Side-chain preferences of a minibinder for a Bacillaceae WXG100 protein

A tyrosine, offering both an aromatic face and a hydroxyl group, stood out among the leucines and phenylalanines of a largely helical binding site. It belonged to the target, a Bacillaceae protein of the WXG100 family (or one domain of it), which was paired with a 69-residue minibinder. All structures were computed, and every reported shift in binding reflects a model's assessment of the interface rather than a measurement.

Target sequence: MNPGLLAGPQKIKVSDEQLTEMLSTYQALNNEIQSMLTDFFQPLESLVDEGAFTGKTAEAFTEYCTLLRSYLEARYHLSFEEIKLTIEQFHTTLKEIDQLRI

Starting binder sequence: STPEEEARALEALAKMSYGAIVAASPDPTEEEERKAERNFEFAVEVFGPDTAGGATNFKRRVKEIKAKL

The two are predicted to dock like this:
């Protein structure tokens, strides 16, 4: 098969760099959210470690923190997947424009 | 700690959970946002600002980063 017969427009260098920056920003946002989740939960978990609660209450508090963190991690990832999909759709649209057929 | 203090701590954790969930939502209503703020205020009263304060920045920081896109 000869790929040259299906060759599209030249690679859009500025467009690829913009996509890379946007995905890097998305990754930095996810890292920031992980830091904020740690800041949210570590002091609460320290209350248990320091003996603020005993027995079943300590177990319930710890398990609830663990489940809530897992839920929030999933929820924040869903919120930021919309941004990632928008960036990827924009990049795809630019490639289609470069393949103009008028 | 007393049973009353432990019950209040569990209540505060549940209220922080609601606030964190609203902060993670794409389109919270104004009523949901006001309840989340009251719930975070309750948690600050129970746990103190150092223990409960880490969650209050999520929504603002997310908004700032989205504005850069």

In the starting model, binder helix 1 ran from target F53 past that tyrosine, Y64, to Y76. Helix 2 met target L44, L47 and F61, while helix 3 covered target M36 and F40. Each trial altered the best design so far, termed the template.

In trial 1, the predicted effect of P26Y on affinity was detrimental. The binder's loop proline had only grazed target R75, and the variant could not be placed reliably on the target. So marginal a contact did not explain the result, although proline's rigidity may have helped shape the loop.

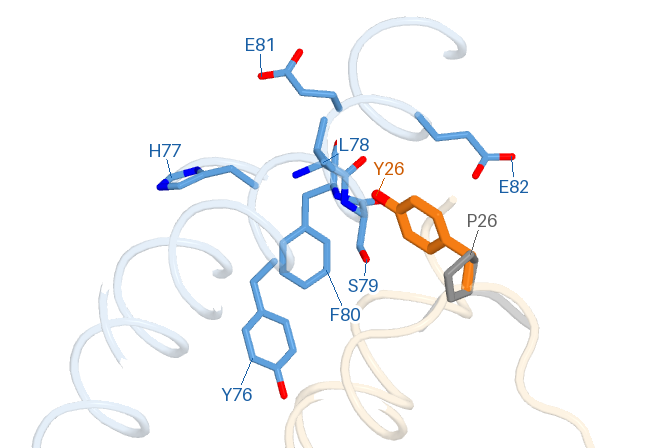
P26Y overlaid on the template's pose near target Y76, S79 and F80, with the old side chain gray, the new one orange and target residues blue. In every panel, a dashed line is a polar contact in that particular model; the text goes by what most predictions agree on, which may be fewer bonds.

In trial 2, S17R gave a looser predicted hold on the target than the template had. The serine, in binder helix 1, had hydrogen-bonded to target Y64 and rested against Y64 and L68. The variant's pose was uncertain, but a long, charged arginine probably fitted poorly where a small hydroxyl had sat.

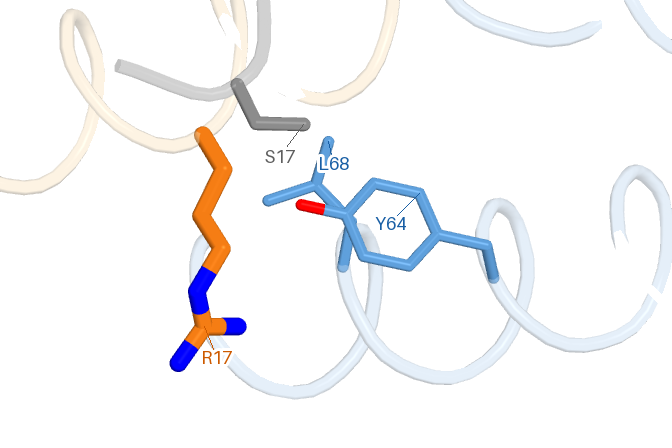
S17R overlaid on the template's pose, with target Y64 and L68.

With the template as the baseline, I21A/F47A lowered predicted affinity in trial 3. Binder I21 in helix 1 had touched target Y71, and F47 in helix 2 had nestled among target L44, L47 and F61. No dependable pose emerged. Lost hydrophobic surface was a likely cause, though neither change could be blamed separately.

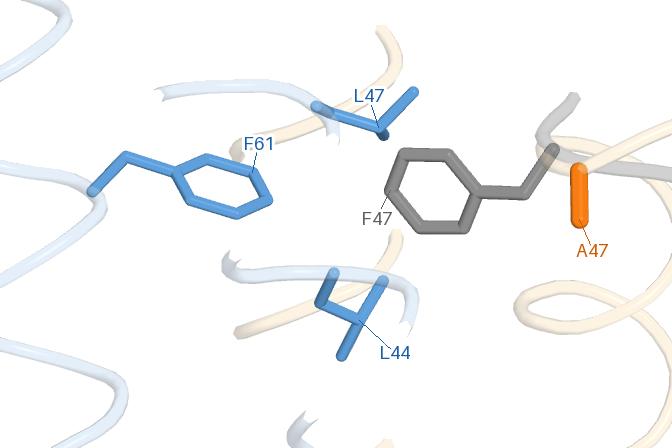
F47A overlaid on the template's pose, with target L44, L47 and F61.

The L69S substitution of trial 4 reduced modelled affinity. The binder's terminal leucine had leaned on target I83, a nonpolar contact that a small, polar serine would presumably fail to replace. The variant's placement was again unresolved, and the starting design remained the template.

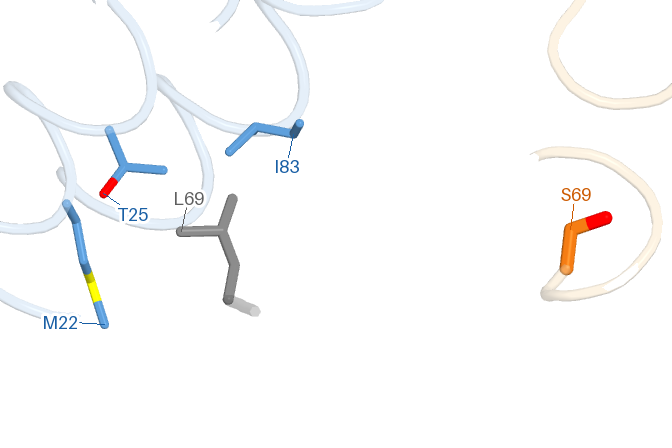
L69S overlaid on the template's pose, with target M22, T25 and I83.

In trial 5, the computed effect of M16L/T51V on affinity was strongly beneficial. In binder helix 1, L16 kept the methionine's contacts with target F40 and L44. In helix 3, T51 had merely skimmed target P43, L44 and L47, whereas V51 settled against P43 and L44. Binder A20 also reached target F40. Exchanging a hydroxyl for a methyl plausibly suited this nonpolar patch, but neither change was tested alone. Both entered the template.

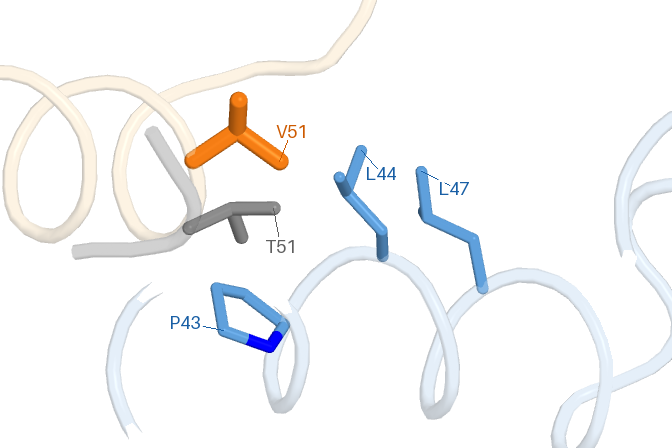
T51V beside target P43, L44 and L47.

Judged against this new template, F47L/V51I had a far looser predicted hold in trial 6. Leucine at binder position 47 retained target L47 and F61 but lost L44, while I51 touched the same residues as valine had. New contacts from binder L10 to target A60, and from binder R61 to the backbone of target E32, did not compensate. The aromatic ring may have filled its pocket better, although the bulkier isoleucine could also have contributed.

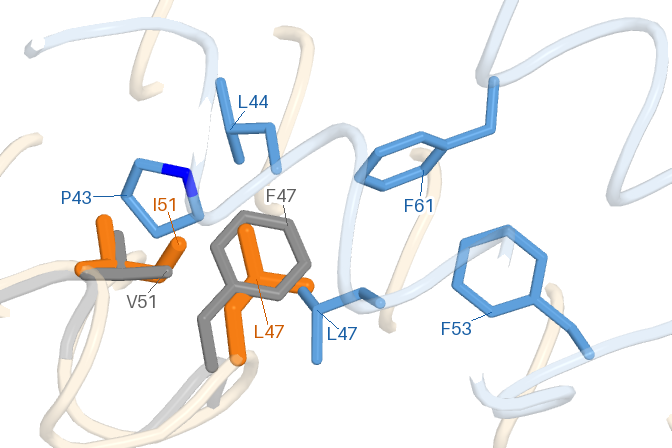
F47L/V51I among target P43, L44, L47, F53 and F61.

Relative to the template, F58Y raised predicted affinity in trial 7 and was carried forward. This ring in binder helix 3 stayed against target M36 and F40, gave up L72 and formed a hydrogen bond to target Y76. Elsewhere, binder L69 gained target F80, and binder A24 lost a backbone hydrogen bond to target R75. The hydroxyl seemed to add a polar link while preserving most of the aromatic packing.

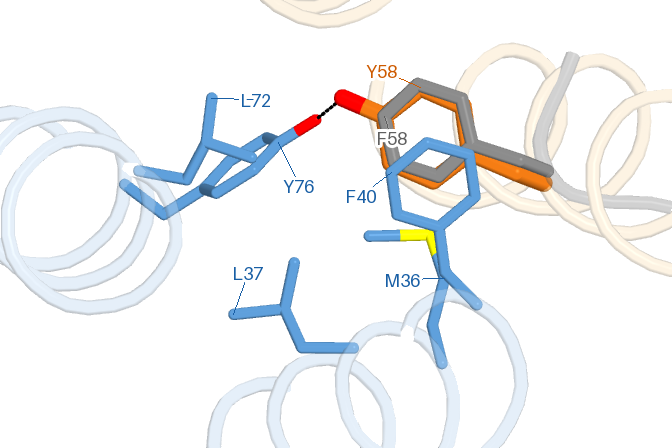
F58Y with target M36, F40, L72 and Y76.

The A9F substitution of trial 8 sharply reduced expected affinity. Both side chains at this helix 1 position touched target F53, so the larger one found no new partner, and binder L10 lost its contact with target F61. The ring may have wedged this part of the helix away from the target.

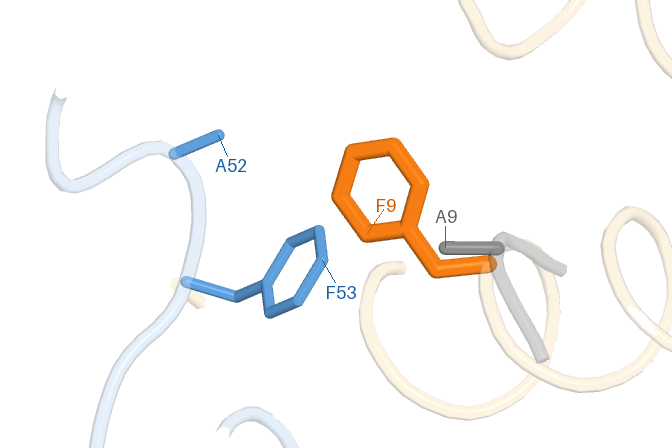
A9F next to target A52 and F53.

In trial 9, A24M had essentially no predicted effect on affinity and was not retained. Alanine in binder helix 1 had met only target Y76, whereas methionine also reached L72 and R75. Binder I65 gained target L29, but the hydrogen bond from binder Y58 to target Y76 disappeared, so gains and losses may have cancelled.

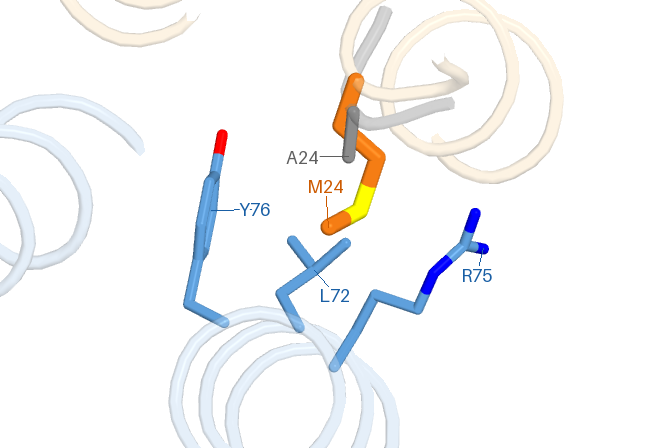
A24M with target L72, R75 and Y76.

In trial 10, the modelled hold of Y58V was far looser than the template's. The binder's tyrosine had covered target M36 and F40 while bonding to Y76. The variant could not be positioned with confidence, but a short, branched valine probably lacked the reach to replace the ring, and it had no hydroxyl to offer.

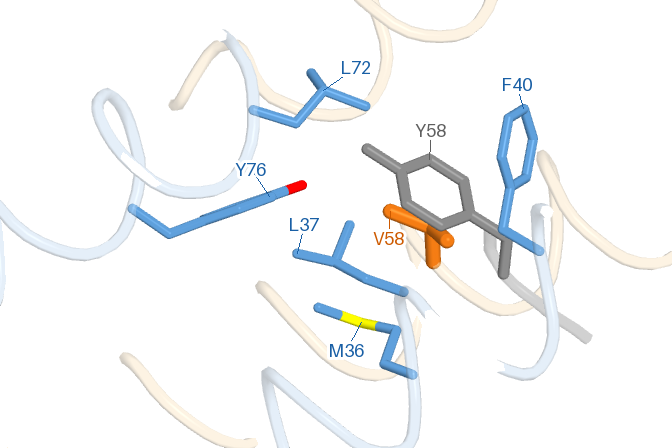
Y58V overlaid on the template's pose, with target M36, F40 and Y76.

With the template as the baseline, R61V greatly lowered predicted affinity in trial 11. The arginine in binder helix 3 had formed a salt bridge with target D39, hydrogen-bonded to S35 and lain along S35 and M36. Valine made only packing contacts, with target E32 and M36. Binder V51 also lost target P43, and binder I65 lost target E32 and M36, suggesting that the polar links had helped seat the whole helix.

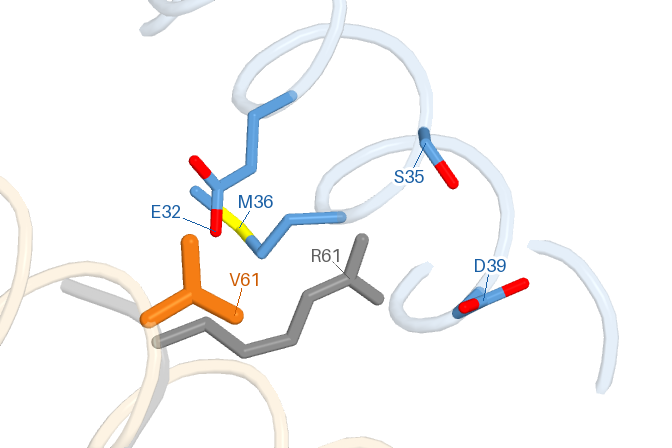
R61V with target E32, S35, M36 and D39.

The paired A55I/V62A substitutions of trial 12 enhanced computed affinity and joined the template. Both lay in binder helix 3. I55, like the alanine before it, scarcely reached target F40, while A62 only brushed target M36 and Y76 where valine had pressed against M36. Binder V51 also lost its packing with target P43 and L44. The contacts did not account for the improvement.

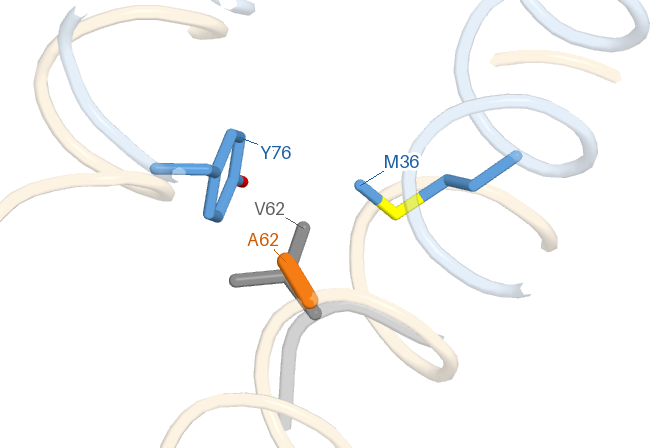
V62A near target M36 and Y76.

In trial 13, no appreciable effect on affinity was predicted for A23M, and the template stood. Either side chain in binder helix 1 made only glancing contact with target Y76, which suggested a peripheral position. Added contacts from binder A24 to target R75 and from binder V51 to target L44 brought no evident benefit.

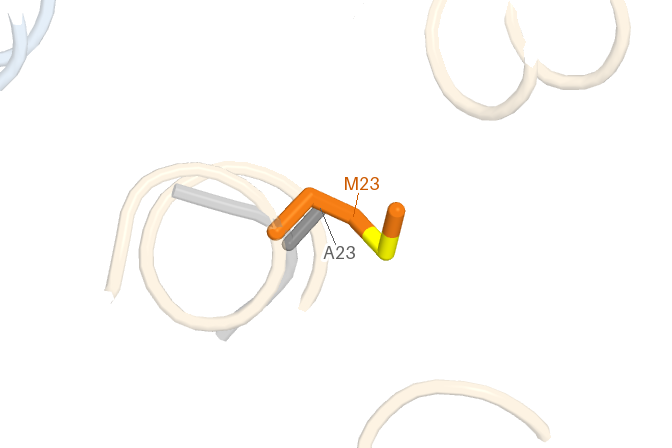
A23M, with no target residue near enough to be drawn.

Judged against the template, the predicted hold of A62V/I65L in trial 14 was neither firmer nor looser, and the pair was not kept. In binder helix 3, the restored valine met target M36 and Y76. L65 kept the isoleucine's contact with target I33 but exchanged E32 and M36 for Y76 and F80, and binder V51 regained target P43. The two packing arrangements appeared roughly equivalent.

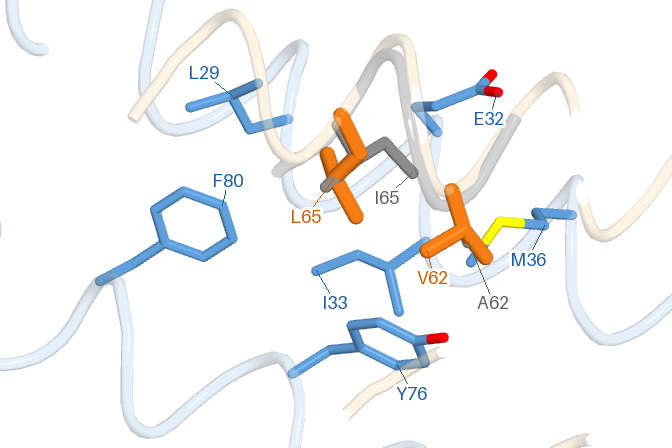
A62V/I65L among target E32, I33, M36, Y76 and F80.

In trial 15, I65H kept modelled affinity near the template's baseline and was not adopted. Histidine touched target I33 and Y76 in place of E32, I33 and M36, and binder Y58 gained packing against target Y76. The position thus seemed to tolerate a more polar side chain of comparable size.

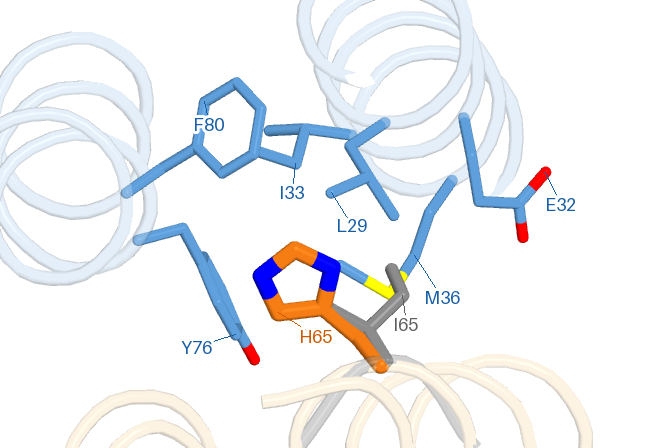
I65H with target E32, I33, M36 and Y76.

The L13V/L69Y substitutions of trial 16 were neutral for predicted affinity and left the template unchanged. In binder helix 1, V13 kept target F61 and Y64 but lost C65. At the binder's terminus, Y69 retained target F80, added S79 and hydrogen-bonded to the backbone of Y76. Binder Y58 and A62 also gained packing against target Y76. A loss at one site may have offset a gain at the other, or both changes may have mattered little.

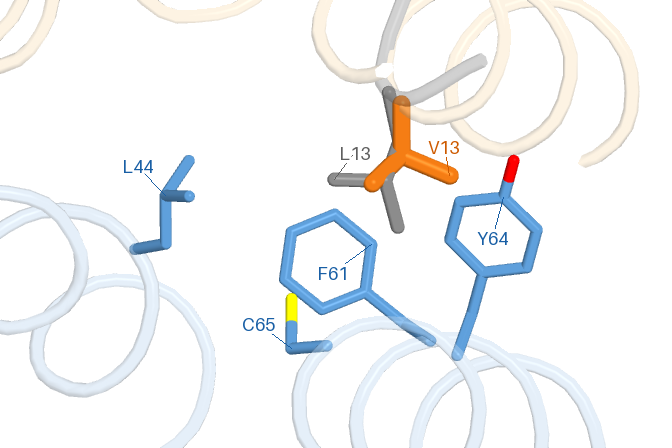
L13V with target L44, F61, Y64 and C65.

The best design overall was therefore that of trial 12, which carried M16L/T51V/A55I/F58Y/V62A. Its interface was modelled with confidence, and its predicted binding was far better than that of the starting design.

Final binder sequence: STPEEEARALEALAKLSYGAIVAASPDPTEEEERKAERNFEFAVEVFGPDVAGGITNYKRRAKEIKAKL

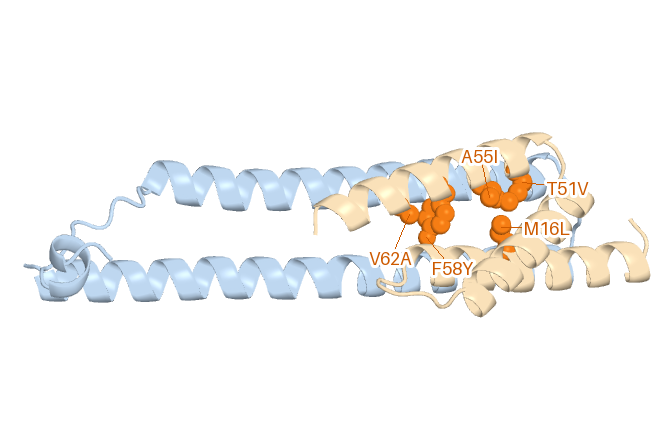
The whole final complex, with the target pale blue, the binder pale orange and side chains that differ from the start as orange spheres.

Taken together, the predictions favored a broad hydrophobic face secured by well-placed polar groups. On the binder, they preferred an aromatic residue at 58, tyrosine above phenylalanine, against target M36, F40 and Y76; arginine at 61, facing target S35 and D39; and a small serine at 17, beside target Y64. Binder L10, L13, I21 and F47 supplied nonpolar packing, and position 69 appeared to need a large side chain with hydrophobic surface. The support for binder F47, for L16 with V51 and for I55 with A62 came only from paired changes. Binder positions 23, 24 and 65 accepted alternatives without predicted gain. The models disfavored the bulky replacements tried at binder positions 9 and 17, tyrosine for the loop proline at 26, valine at 58 or 61, serine at 69, and both variants lacking the ring at 47.